Nanobody substitutions against a bacterial stress-response A/B barrel protein

A proline in a surface loop marks the middle of the site considered here, with helices on one side and a β-strand on the other. It belongs to the target, a bacterial stress-response A/B barrel domain-containing protein, and the binder is a nanobody. All structures and binding effects described are computational predictions, with no experimental measurements behind them.

Target sequence: MFSHVVIFWTDPTNPKSADLLIEGAKKYLVPIPGVKMFHIGKMVGSHRPVVDQTYQVALNLVFENKQQQDDYQVHPLHVEFVEKVFKPNCKKVVVYDFA

Starting nanobody: EVQLLESGGGEVQPGGSLRLSCAASGFTVSDDFMSWYRQAPGKQREWVSTILPDGTTHYAESVKGRFTISRDNAKNTLYLQMSSLRAEDTAVYYCAANVRGRPGYIYREYWGQGTLVTVKP

Here is the predicted structure of the unmutated complex.
């Protein structure tokens, strides 16, 4: 089992950028093979200091193994997501991979 | 039990047409993501086309304008209409489904056994 967590800081000049990112991720990424779990959502506020609240959107993906994550990265639908959804709507991204 | 069964493969001349079918059971084709993939001898499996629950379609650049993905909800069947076929389209074609499970953020991937398409030189 391979977990792929992506934290997105969306474009602050477009108030719809978070919604566009979420909609596009669902449309382009869910149909890619190997995705066992797909959960995307907006940051949830907290008063706890340890909770990072500087981002807007998080994506939580689980694959059967690392090879399926590697195949996902080069899939044409993932390429379309990067070009048509991610680049127009995001300023920063951080990825956490673990198994 | 989810099953996907491809049919309609065969030999065809360059420029010809074929329609592939994928009969589905154990889920409703209009509720989930349905795709076609292909694998030529000695090559990696390649994405061809996807249809989403809302009817949106996507195509690999190599087949855009020549192939059409569709479904018949009454027959619970996915189709790939292939036209203007070329030698490089020779491959085993696979039907695939990404089916929502329980809970709804869990997905299960299913594949058919494949149907061979041969475009003669």
């Amino acid at each position: 089992m391979f977990s792929h967590v992506v934290i997105f800081w969306t474009d602050p000049t477009n108030p719809k950028s978070a919604d566009l990112l979420i909609e596009g991720a669902k449309k382009y990424l869910v149909p890619i093979p190997g995705v066992k779990m797909f959960h995307i959502g907006k940051m949830v506020g907290s008063h706890r200091p340890v909770v990072d609240q500087t981002y807007q959107v998080a994506l939580n993906l689980v694959f059967e193994n690392k090879q399926q994550q590697d195949d996902y990265q080069v899939h044409p639908l993932h390429v379309e997501f990067v070009e048509k959804v991610f680049k127009p709507n995001c300023k920063k991204v951080v990825v956490y991979d673990f198994a | 039990e989810v099953q996907l069964l491809e049919s309609g493969g065969g030999e065809v001349q360059p420029g010809g047409s074929l329609r592939l079918s994928c009969a589905a059971s154990g889920f409703t084709v209009s509720d989930d993501f349905m795709s076609w993939y292909r694998q030529a001898p000695g090559k990696q499996r390649e994405w061809v086309s996807t249809i989403l629950p809302d009817g949106t379609t996507h195509y690999a650049e190599s087949v855009k304008g020549r192939f059409t993905i569709s479904r018949d909800n009454a027959k619970n069947t996915l189709y790939l209409q292939m036209s203007s076929l070329r030698a490089e389209d020779t491959a085993v074609y696979y039907c695939a489904a990404n089916v929502r499970g329980r809970p709804g953020y869990i997905y299960r991937e299913y594949w058919g056994q494949g149907t061979l398409v041969t475009v003669k030189p």

Residues are numbered sequentially along each chain, not by an antibody scheme. The proline, target Pro31, lies against binder Phe33 and Thr50, while the nearby target Pro33 meets binder Tyr37, Glu109 and Trp111. Framework Trp47 and the CDR2 loop face the target's helices, and CDR3 runs along the strand at target Lys36 to Phe38. Each mutant is compared with its parent, the best design up to that point.

The first mutant carries Ile106→Tyr in CDR3 and is predicted to improve binding. Both side chains rest against target Met37, but with tyrosine present the neighboring binder Tyr105 also reaches target His39. An aromatic ring offers methionine a broad surface, which may help this stretch of CDR3 settle against the strand. The mutant becomes the parent.

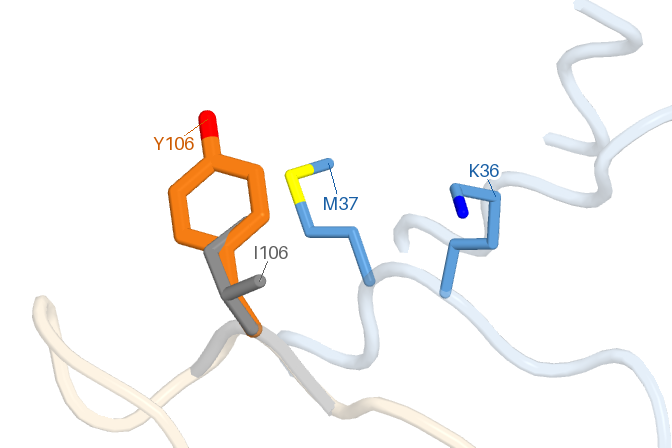
Ile106→Tyr beside target Lys36 and Met37, with the old side chain in gray, the new one in orange and target residues in blue. The close-ups each come from a single predicted structure, whose polar contacts are dashed; the text goes by what most predictions agree on, which may be fewer bonds.

With Tyr105→Asn, one position earlier in CDR3, predicted affinity decreases sharply. The parent's tyrosine covers target Met37 and His39, and its backbone hydrogen-bonds to that of target Phe38. The mutant cannot be placed reliably on the target. Asparagine is small, polar and a poor strand former, so it may weaken both the packing and the backbone pairing.

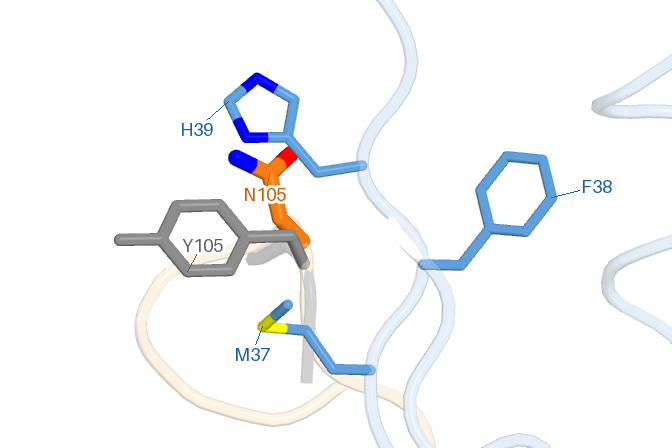
Tyr105→Asn, overlaid on the parent's pose, with target Met37, Phe38 and His39.

In CDR2, Leu52→Gln is predicted to impair binding severely. Leucine lies against target Lys27, whereas the glutamine mutant has no dependable bound structure. Much of a lysine side chain is hydrocarbon, and a long polar residue beside it may lose contact with water without gaining a hydrogen-bond partner.

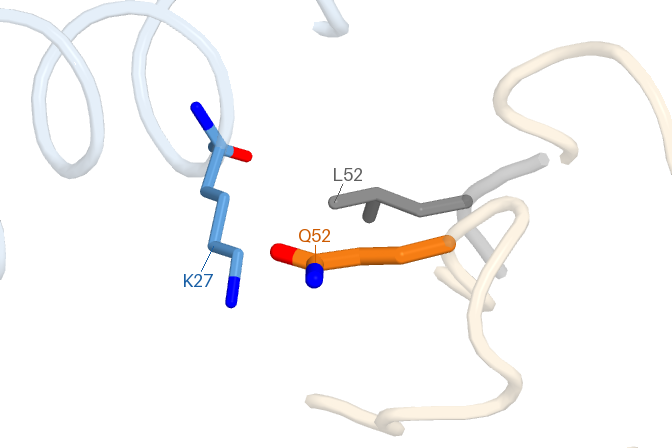
Leu52→Gln beside target Lys27.

Combining Thr56→Ala in CDR2 with Tyr106→Lys in CDR3 gives a large decrease in predicted affinity. In the parent, Thr56 only grazes target Lys27 and Tyr106 leans on target Met37; where the mutant sits is uncertain. Trading a ring for a charge beside methionine could be costly, as could losing the threonine hydroxyl, and this pair does not separate the effects.

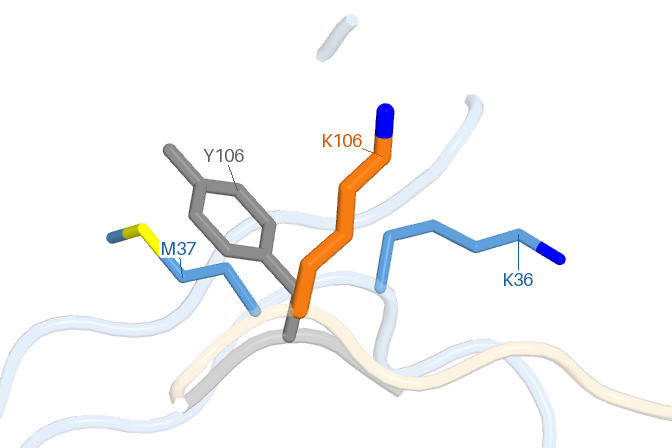
Tyr106→Lys with target Lys36 and Met37.

The CDR3 pair Tyr105→Val and Glu109→Gln leaves predicted affinity about the same. Valine preserves the packing with target Met37 and His39 and the backbone bond to target Phe38. Glutamine, like glutamate, contacts target Pro33 and hydrogen-bonds to the backbone of target Gly34. In this combination, then, neither the ring at 105 nor the charge at 109 appears essential. Valine is nonpolar and favors extended strands, which may explain how it differs from asparagine. With no gain, the parent is retained.

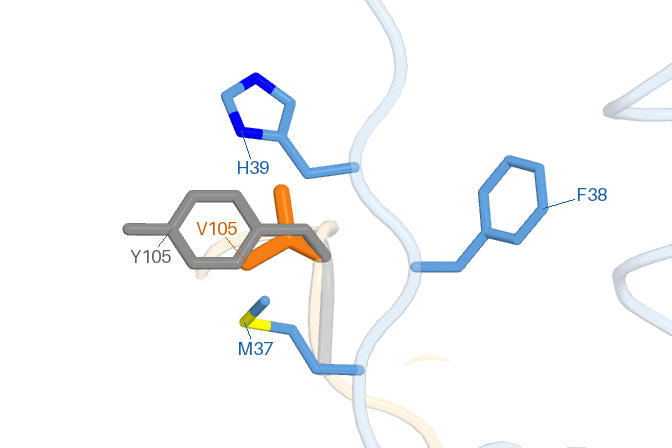
Tyr105→Val with target Met37, Phe38 and His39.

A mutant bearing Asp54→Tyr in CDR2 and Asn98→Trp in CDR3 is predicted to impair binding greatly. The parent's Asp54 makes marginal contact with target Lys27, and its Asn98 hydrogen-bonds to the backbone of target Val30. No convincing complex emerges after the substitutions. Tryptophan may crowd the target loop, and tyrosine removes a negative charge near a lysine, but neither can be singled out.

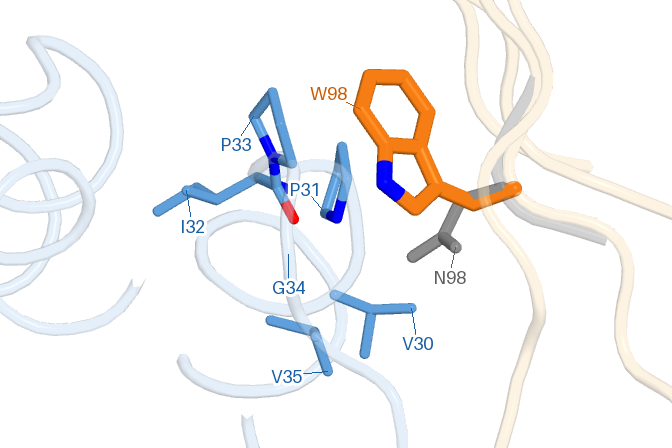
Asn98→Trp, overlaid on the parent's pose, with target Val30 through Val35.

When Leu52→Ser in CDR2 accompanies Tyr107→Phe in CDR3, predicted affinity increases. Serine makes much less contact with target Lys27 than leucine does, and binder Phe33 now reaches that lysine. Phe107 keeps the tyrosine's packing against target Val30 and Phe38, along with its backbone bond to target Lys36. The small serine may let the lysine and the Phe33 ring come together, while phenylalanine may suit its nonpolar neighbors better without a hydroxyl. The gain belongs to the pair, and both substitutions join Tyr106 in the new parent.

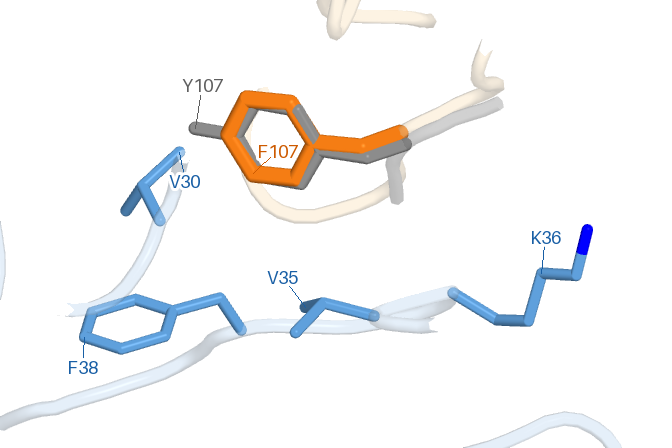
Tyr107→Phe with target Val30, Val35, Lys36 and Phe38.

The CDR1 substitution Phe33→Ile decreases predicted affinity steeply. Phenylalanine spans target Lys27, Val30 and Pro31, but with isoleucine the binding mode is unresolved. Hydrophobicity alone seems insufficient here, probably because a shorter, branched side chain cannot cover the same surface as a flat ring.

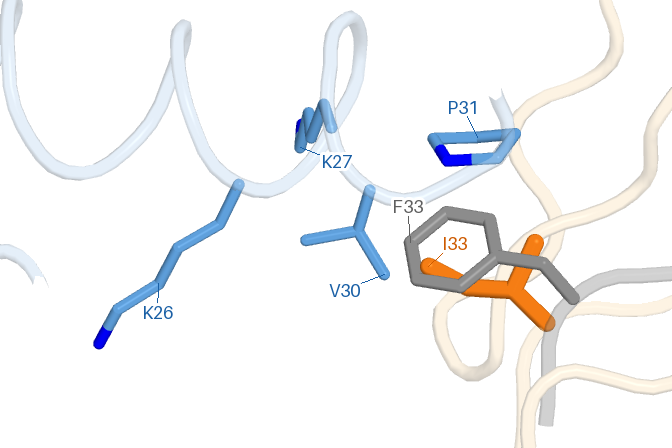
Phe33→Ile with target Lys26, Lys27, Val30 and Pro31.

Made in the current parent, Tyr105→Asn is again predicted to impair binding severely. The tyrosine still lies over target Met37 and His39 and pairs with the backbone of target Phe38, and the mutant again lacks a trustworthy placement. The changes at binder positions 52 and 107 evidently do not make up for asparagine on this strand.

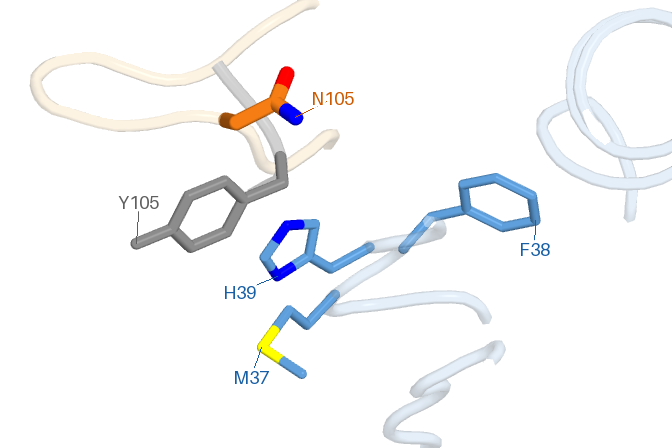
Tyr105→Asn, overlaid on the current parent's pose, with target Met37, Phe38 and His39.

For Ser52→Glu in CDR2, predicted affinity decreases greatly. Serine only brushes target Lys27, and although glutamate could in principle form a salt bridge there, no well-defined complex results. Glutamate and glutamine have similar shapes and both fare badly, whereas leucine and serine are accommodated. This suggests that the position tolerates a long polar side chain poorly, even one of complementary charge.

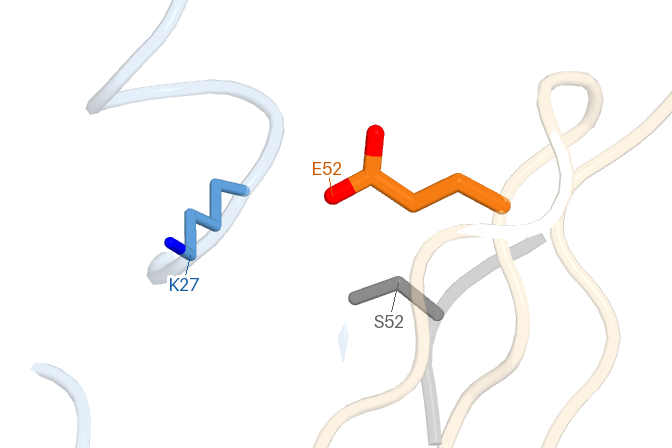
Ser52→Glu beside target Lys27.

Thr50→Phe, at the start of CDR2, is predicted to impair binding strongly. Threonine sits directly against target Pro31, and the mutant finds no clear position on the target. A phenyl ring is probably too large for this space in the middle of the interface.

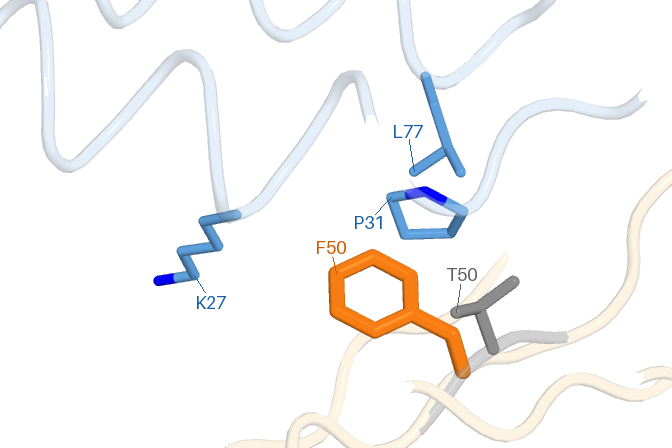
Thr50→Phe with target Lys27, Pro31 and Leu77.

At the other end of CDR2, His58→Tyr brings a large decrease in predicted affinity. Histidine fits against Tyr28 and Leu77 of the target's helices. The tyrosine mutant is modelled too uncertainly to assign contacts, but its longer side chain may not fit where the compact imidazole ring does.

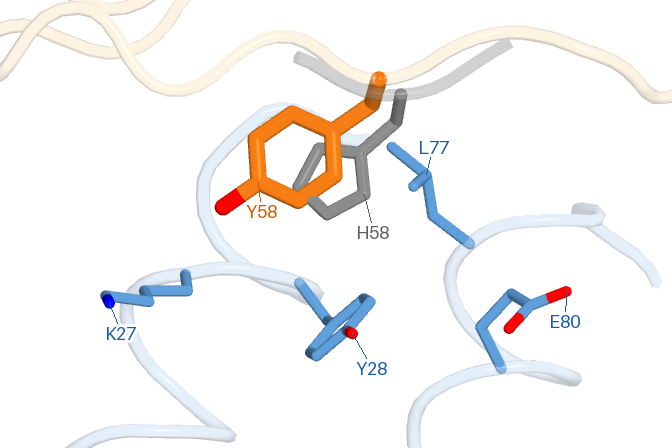
His58→Tyr with target Lys27, Tyr28, Leu77 and Glu80.

The CDR2 substitution Thr56→Asn is predicted to impair binding. Asparagine makes fuller contact with target Lys27 than the parent's threonine, which scarcely reaches it. The contacts therefore do not explain the loss, and more contact need not mean a better design.

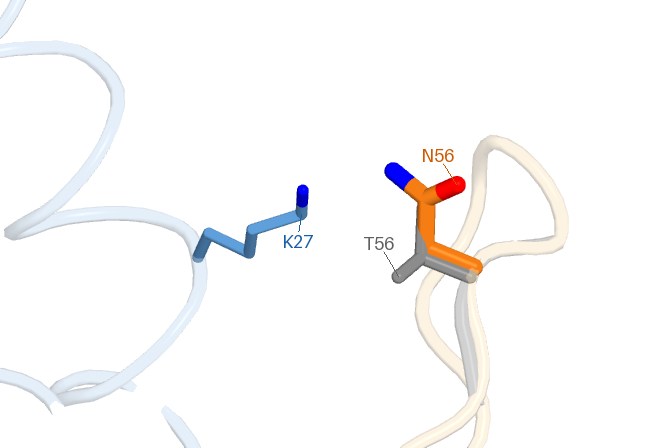
Thr56→Asn beside target Lys27.

With Thr50→Ser in CDR2, predicted affinity decreases sharply. Serine keeps the hydroxyl of the threonine that meets target Pro31 and lacks only its methyl group, yet the mutant has no reliable docked arrangement. Taken with the phenylalanine result, this suggests a close fit that tolerates neither added bulk nor a small gap.

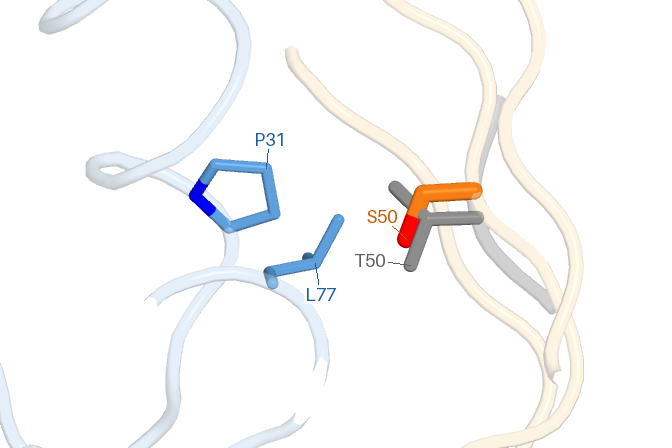
Thr50→Ser with target Pro31 and Leu77.

Thr56→Val in CDR2 decreases predicted affinity. The threonine's light touch on target Lys27 gives way to no consistent target contact. Valine has nearly the same shape but no hydroxyl, while asparagine is polar but differently shaped, so this position may favor threonine's combination of the two properties.

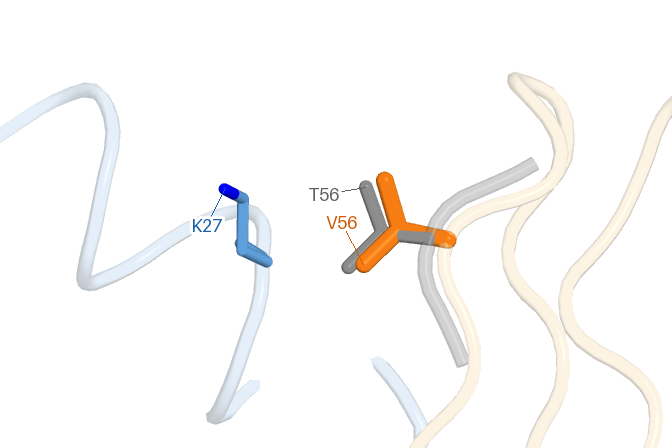
Thr56→Val beside target Lys27.

In CDR3, Asn98→Lys is predicted to improve binding greatly. Asparagine hydrogen-bonds to the backbone of target Val30. Lysine keeps that link, extends it to the backbones of target Ile32 and Val35, and lies against target Val30 and Pro31. Its flexible chain probably carries the ammonium group far enough to reach the loop's carbonyl oxygens, which can accommodate a positive charge without an acidic side chain. The substitution is kept.

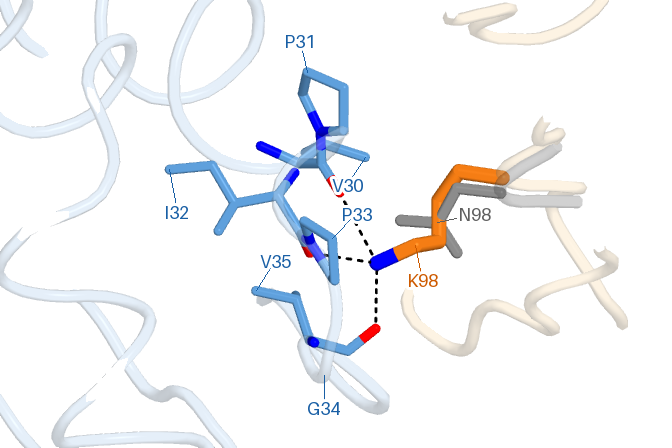
Asn98→Lys with target Val30 through Val35.

This mutant is the best design of the series, with predicted affinity far above that of the starting nanobody. It carries Leu52→Ser, Asn98→Lys, Ile106→Tyr and Tyr107→Phe. Its interface is modelled with confidence and also includes a salt bridge from binder Asp54 to target Lys27, a residue contacted by binder Phe33, Thr56 and His58 as well.

Final nanobody: EVQLLESGGGEVQPGGSLRLSCAASGFTVSDDFMSWYRQAPGKQREWVSTISPDGTTHYAESVKGRFTISRDNAKNTLYLQMSSLRAEDTAVYYCAAKVRGRPGYYFREYWGQGTLVTVKP

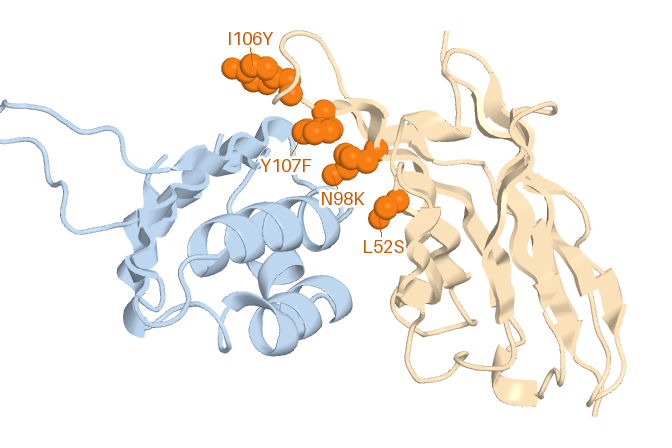
The whole final complex, with the target in pale blue, the binder in pale orange and the side chains that differ from the start as orange spheres.

The predictions favor a binder that engages the target's loop, strand and helices together. At the loop, they favor lysine at binder position 98 to bond with the backbone, and phenylalanine at 33 and threonine at 50 to fit around target Pro31. Along the strand, they favor backbone pairing through binder positions 105 and 107, with a strand-forming residue such as tyrosine or valine at 105 and aromatic rings at 106 and 107. Beside the helices, the preferred binder residues are histidine at 58, threonine at 56 and serine at 52, the last judged only together with Phe107. Framework Tyr37, Trp47 and Trp111 complete the interface, though no substitution tests them.

The changes to avoid in the binder are asparagine at 105, long polar side chains at 52, isoleucine at 33, tyrosine at 58, asparagine or valine at 56, and either a bulky ring or a smaller side chain at 50. Several of these look conservative, but on this surface the predictions appear to depend as much on exact size and reach as on chemical class.